# Recognition of a halobacterial KTSC domain by a minibinder

An arginine sits in a loop between a helix and a strand of the target, a KTSC domain-containing protein from Halobacteria. Its side chain offers a partner both a positively charged tip and a hydrocarbon stem.

Target sequence: MLASVTRTRTPVDSTSLASVGYDPEEETLEIEFHSGGVYRYADVPQSVYQELLSARSHGSYFHENIRGAYDYRRVR

Starting binder, 71 residues: DEEEEKFKEFLTLARAELKKFKGGYIKFEDGRAQLIFEKNGEEYGLTAKRMYKRYKKDIKAFFKFMDKLAQ

Backbone model:
């Protein structure tokens, strides 16, 4: 159980996002921002996570496709 | 159009429900609206369009949902 948590977030090369994690069974996207906030987005399709990872600009993709589109909780 | 007017009415109702929460308000960004509030020290955001689509045929269910969140 706890060993599977070690893959929750991966650093990304972005000026605004520090790391991104995704749980396909829960469909939960977790984003850590360089500003220090950690947000958990609900009901995010795996394809959206994959598109975020492959986007030329992670920050632009987030603002255009994720921010305001999914329910969230700020966890830290 | 008529669907947009109904959505605006929903936002008015949601704004009233948000008064039951600490820090409750509607945030508008990039043509999207979110219901923002604090619960147990954590910030939450609910997508207003998704809430409207889910509850537009049963607004009483929306009020019940929000009341449970506020407890």
């Amino acid at each position: 159980m706890l060993a599977s948590v070690t893959r929750t977030r991966t650093p990304v090369d972005s000026t605004s996002l520090a790391s991104v994690g995704y749980d396909p069974e829960e469909e939960t996207l977790e984003i850590e921002f360089h500003s220090g906030g950690v947000y958990r987005y609900a009901d995010v399709p795996q394809s959206v996570y994959q598109e975020l990872l492959s986007a030329r600009s992670h920050g632009s993709y987030f603002h255009e496709n994720i921010r305001g589109a999914y329910d969230y909780r700020r966890v830290r | 159009d008529e669907e947009e007017e109904k959505f605006k009415e929903f936002l008015t109702l949601a704004r009233a429900e948000l008064k039951k929460f600490k820090g409750g308000y509607i945030k508008f960004e990039d043509g999207r609206a979110q219901l923002i509030f604090e619960k147990n020290g954590e910030e939450y955001g609910l997508t207003a369009k998704r809430m409207y689509k889910r509850y537009k045929k049963d607004i009483k269910a929306f009020f019940k949902f929000m009341d449970k969140l506020a407890q």

At the outset, binder E29 and D30 form salt bridges with this arginine, R67, while the binder's third strand pairs with the target backbone at Y72 and R74. All structures and outcomes here come from computation, not from measured affinities. Each mutant is made from the current lead, the best design so far, and compared with it.

## 1. Binder position 36

With I to W at position 36, predicted affinity is far lower. The isoleucine, on the second strand, only grazes target Y72, and the mutant cannot be placed reliably on the target. The bulky indole may crowd the paired strands.

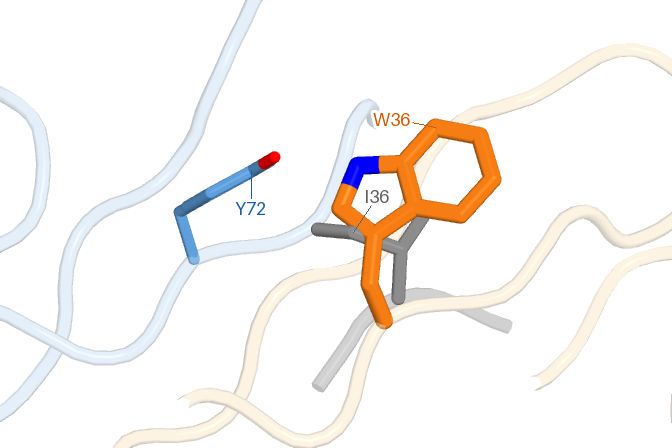
I to W at position 36, with the old side chain gray, the new one orange and target Y72 blue. Each close-up shows one of several predicted models, with close polar atoms joined by dashes; the description keeps to bonds found in a majority of the models.

## 2. Binder position 47

Changing T to Y at position 47 is computed to be unfavorable. This third-strand threonine hydrogen-bonds to target D71 and the backbone of Y70. Tyrosine yields no dependable model of the complex, perhaps because its ring cannot fit so close to the target loop.

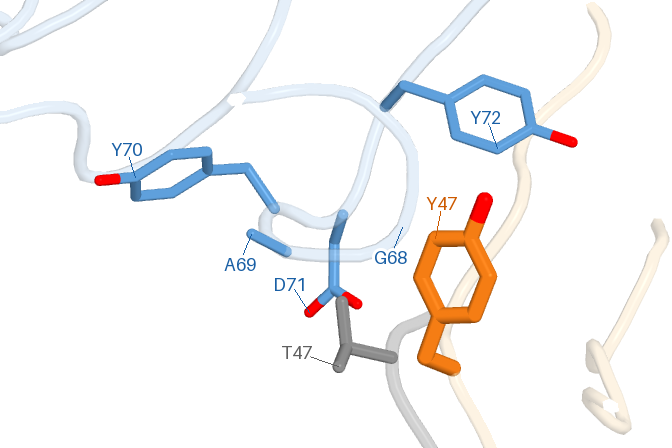
T to Y at position 47, beside target G68 through Y72.

## 3. Binder position 27

The change of K to L at position 27 leaves predicted affinity about level. Neither residue makes a lasting target contact from this first-strand site, and the salt bridge between binder D30 and target R67 disappears at no evident cost. The change is not kept.

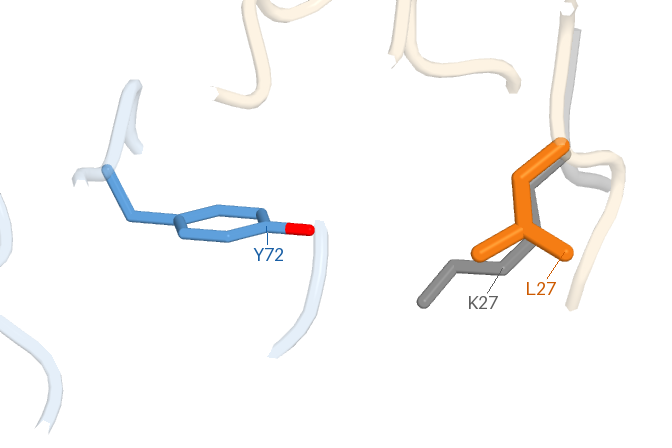
K to L at position 27, with target Y72.

## 4. Binder position 42

Predicted affinity hardly moves with E to Y at position 42, on the third strand. Tyrosine gives up the salt bridge to target R73 but still lies against it and reaches V75, while binder R32 gains contact with target A69. These effects may cancel, and the starting design remains the current lead.

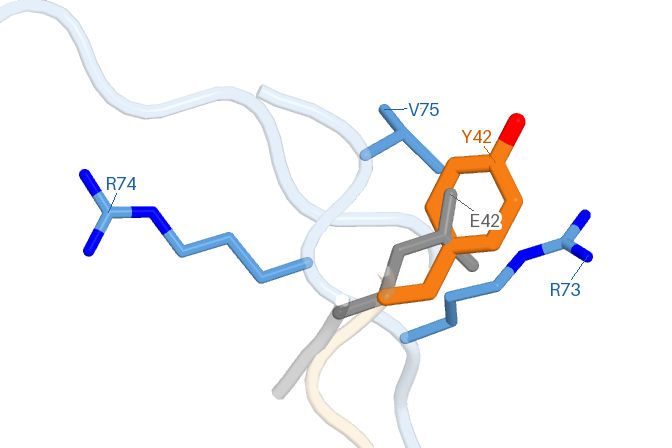
E to Y at position 42, with target R73, R74 and V75.

## 5. Binder position 27

With K to D at position 27, predicted affinity rises. Aspartate forms a salt bridge with target R67 where lysine had no stable partner, although binder D30 loses its own bridge and binder E42 its packing against target R73. Since leucine made little difference, the benefit probably comes from adding a negative charge rather than just removing a positive one. This mutant becomes the current lead.

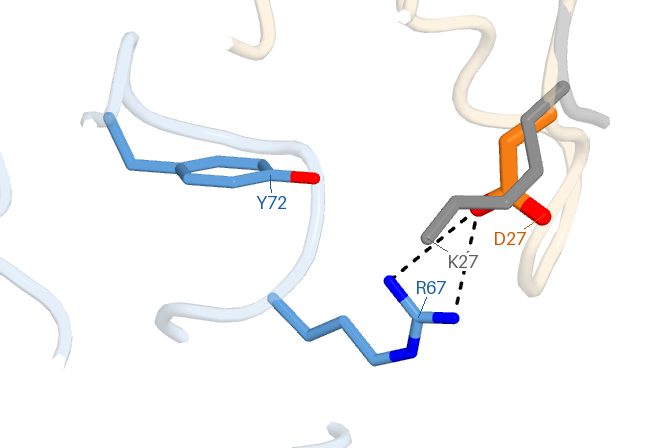
K to D at position 27, with target R67 and Y72.

## 6. Binder position 34

Changing Q to I at position 34 is predicted to impair binding. The second-strand glutamine touches target G68 and Y72 and hydrogen-bonds to the Y70 backbone. Isoleucine rests against R67 and G68 but cannot make that bond, and both it and binder I36 are out of contact with Y72. These losses seem to outweigh the new packing.

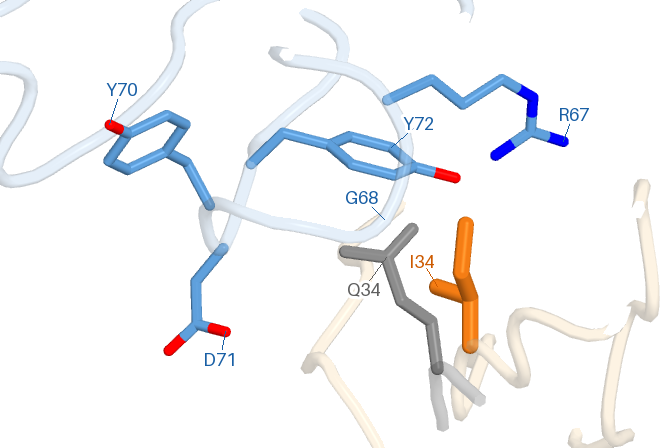
Q to I at position 34, with target R67, G68, Y70 and Y72.

## 7. Binder position 43

Predicted affinity falls with E to W at position 43. From the third strand, glutamate lies against target Y72, hydrogen-bonds to it and pairs with the backbone of R74. The mutant has no trustworthy bound structure, so a lost polar contact and excess bulk are only possible causes.

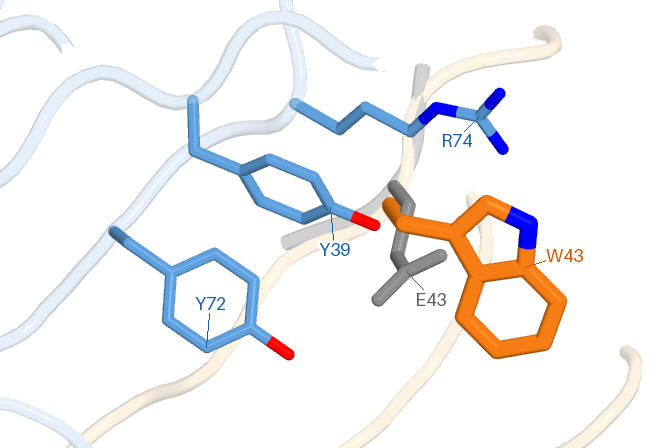
E to W at position 43, with target Y39, Y72 and R74.

## 8. Binder position 63

The change of F to I at position 63 is computed to be roughly neutral. Neither side chain engages the target consistently from the third helix, and phenylalanine stays.

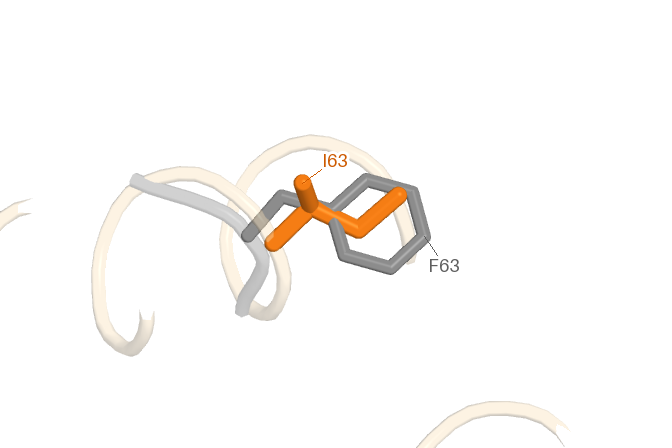
F to I at position 63, with no target residue near enough to show.

## 9. Binder position 47

Changing T to S at position 47 is predicted to improve binding. Serine keeps the hydrogen bond from its backbone to target D71, but trades threonine's side-chain bond to D71 for one to the G68 backbone, and it touches A69. Shedding a methyl group may let the hydroxyl settle differently against the loop.

Elsewhere, target R67 gains a hydrogen bond from the backbone of binder E29 and recovers its bridge to D30, while binder Q34 loses its contacts with target Y70 and Y72. The current lead now carries D27 and S47.

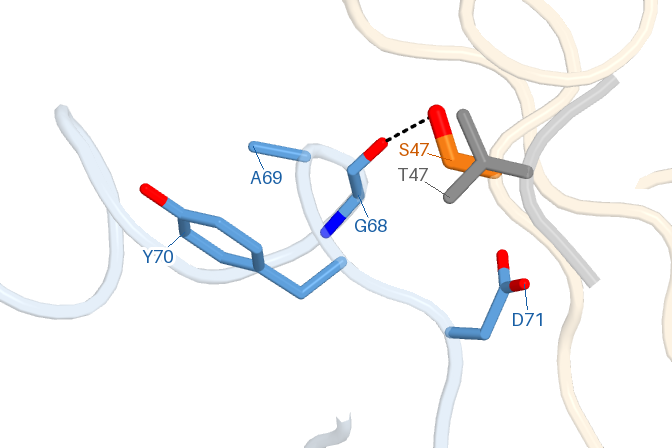
T to S at position 47, beside target G68 through D71.

## 10. Binder position 34

With Q to I at position 34, now made alongside S47, predicted affinity is higher. Glutamine here touches only target G68, whereas isoleucine lies against both G68 and R67. Binder E29 loses its backbone bond to R67, and binder I36 its contact with target Y72.

The same change is unfavorable in mutant 6, where the background differs only at position 47. The likely explanation is that glutamine has now already lost its hydrogen bond, so replacing it costs less. I34 joins the current lead.

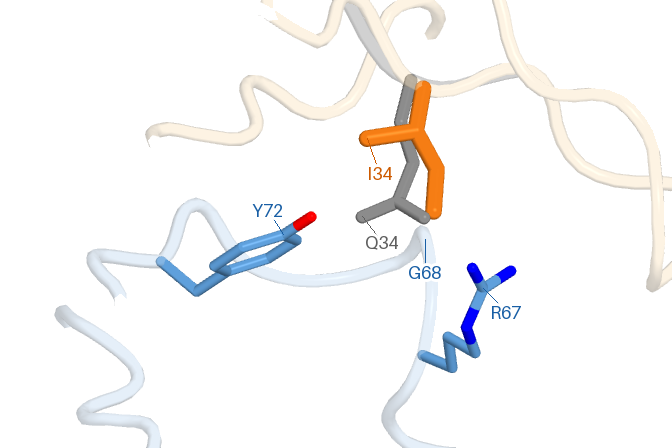
Q to I at position 34, with target R67, G68 and Y72.

## 11. Binder position 45

Predicted affinity falls sharply with G to N at position 45. Glycine pairs backbone to backbone with target Y72, and with asparagine no convincing binding arrangement emerges. A side chain here may keep the strands from approaching closely.

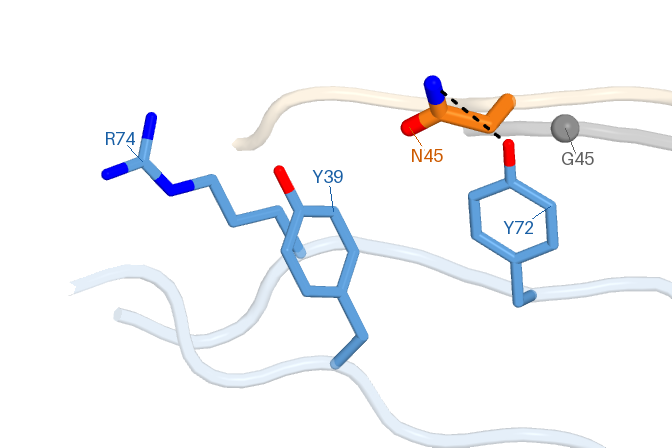
G to N at position 45, with target Y39, Y72 and R74.

## 12. Binder position 46

For L to K at position 46, predicted affinity is lower. Both third-strand residues rest against target D71, and lysine adds a salt bridge to it, so the contacts do not explain the result. Leucine is retained.

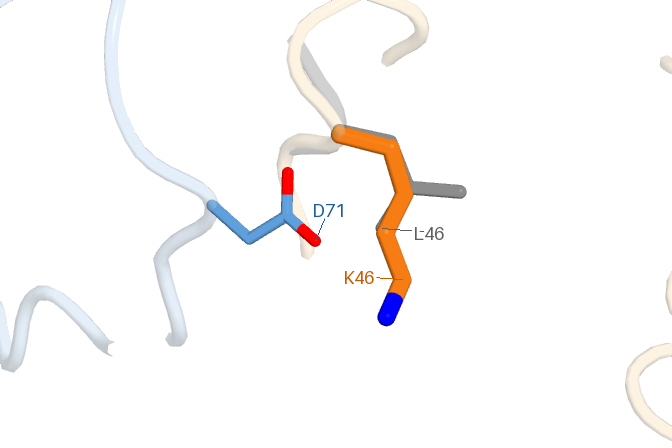
L to K at position 46, with target D71.

## 13. Binder position 34

Changing I to E at position 34 is computed to be strongly unfavorable. Glutamate still touches target G68, hydrogen-bonds to its backbone and swaps packing against R67 for a salt bridge. However, binder D30 loses its bridge to R67 and its contacts with target H63. Another carboxylate may compete with the acids already near R67, and may be costly to strip of water.

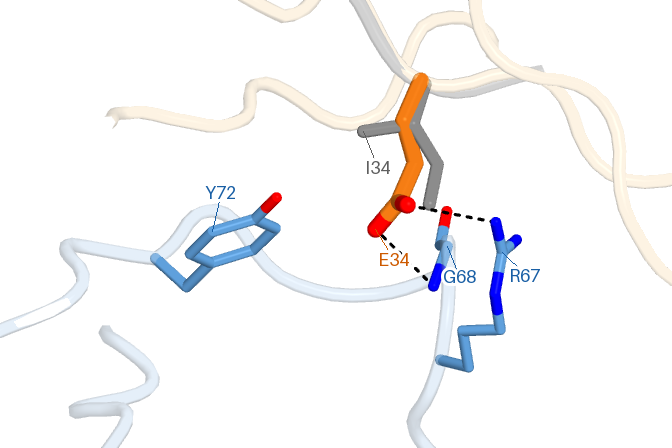
I to E at position 34, with target R67, G68 and Y72.

## 14. Binder position 47

The change of S to M at position 47 is predicted to impair binding severely. Methionine spreads across target G68 through Y72 and keeps the backbone bond to D71, but serine's hydrogen bond to G68 is gone. Binder D27 also loses its bridge to target R67, and D30 its hold on target H63. The longer side chain probably shifts the binder, consistent with the poor outcome for tyrosine.

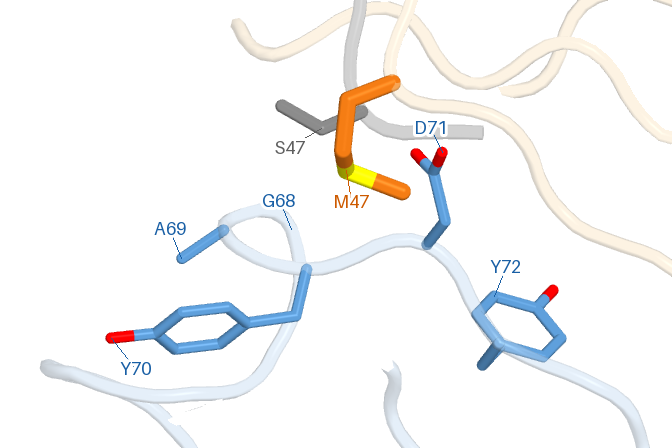
S to M at position 47, beside target G68 through Y72.

## 15. Binder position 54

With R to K at position 54, predicted affinity is essentially unchanged. The second helix keeps its charge, and neither residue has a persistent target partner. Arginine stays.

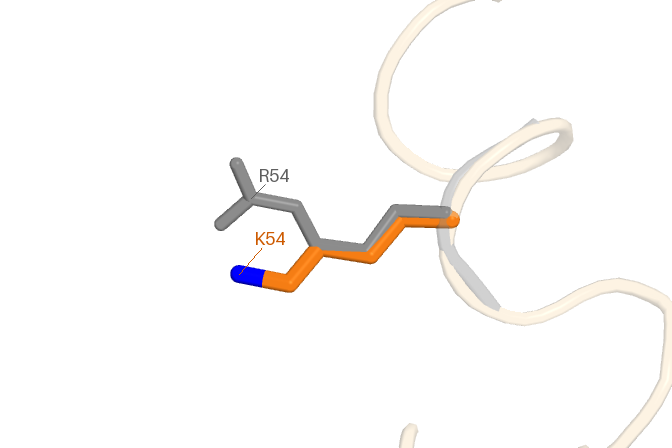
R to K at position 54, with no target residue in drawing range.

## 16. Binder position 8

Changing K to E at position 8 has little effect on predicted affinity. This first-helix site forms no stable target contact with either charge, and the change is dropped.

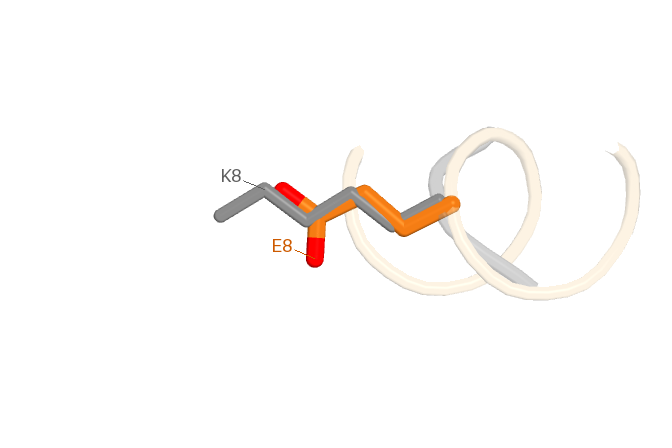
K to E at position 8, with no target residue close enough to draw.

## 17. Binder position 1

Predicted affinity holds steady with D to S at position 1. Neither residue settles against the target from the binder's amino terminus, and the current lead stands.

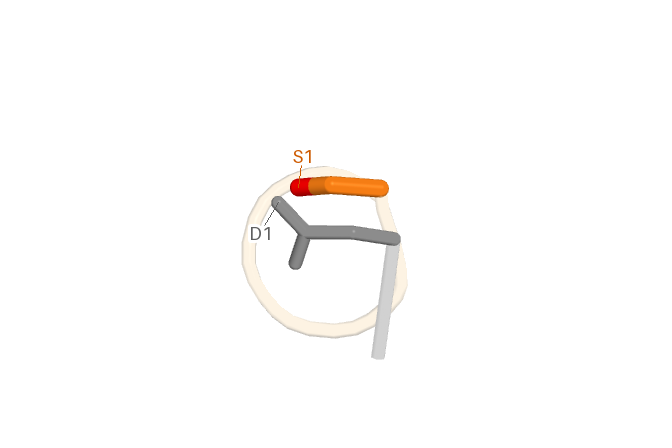
D to S at position 1, with no target residue near enough to appear.

## What the target wants from a binder

The best design is mutant 10, whose predicted affinity is far higher than that of the start and whose interface is modelled with confidence. It combines K to D at position 27, Q to I at position 34 and T to S at position 47.

Final sequence: DEEEEKFKEFLTLARAELKKFKGGYIDFEDGRAILIFEKNGEEYGLSAKRMYKRYKKDIKAFFKFMDKLAQ

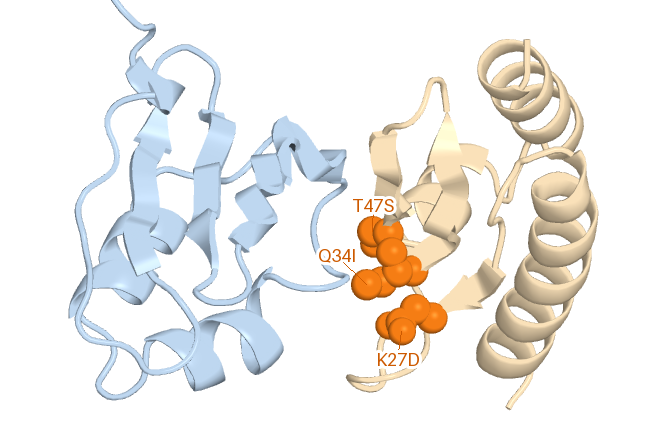
The final complex, with the target pale blue, the binder pale orange and side chains that differ from the start as orange spheres.

The predictions favor a binder that surrounds target R67 with complementary groups: acids at positions 27 and 30 for its charge, and a nonpolar isoleucine at 34 for packing, provided serine occupies 47. Binder D30 also engages target H63, and binder R32 hydrogen-bonds to the nearby target backbone.

They also favor a closely paired third strand, with glutamate at 43 against target Y72, glycine at 45, leucine at 46 and a small hydroxyl-bearing side chain at 47. Binder Y44 rests against target R73, while binder E42 and R50 form salt bridges with R73 and D71 respectively, although position 42 tolerates tyrosine.

The changes to avoid are bulky side chains at 36, 43 and 47, asparagine at 45, glutamate at 34 and lysine at 46. The last two each make a new salt bridge yet lower predicted affinity, so an added contact must be judged together with the rest of the interface.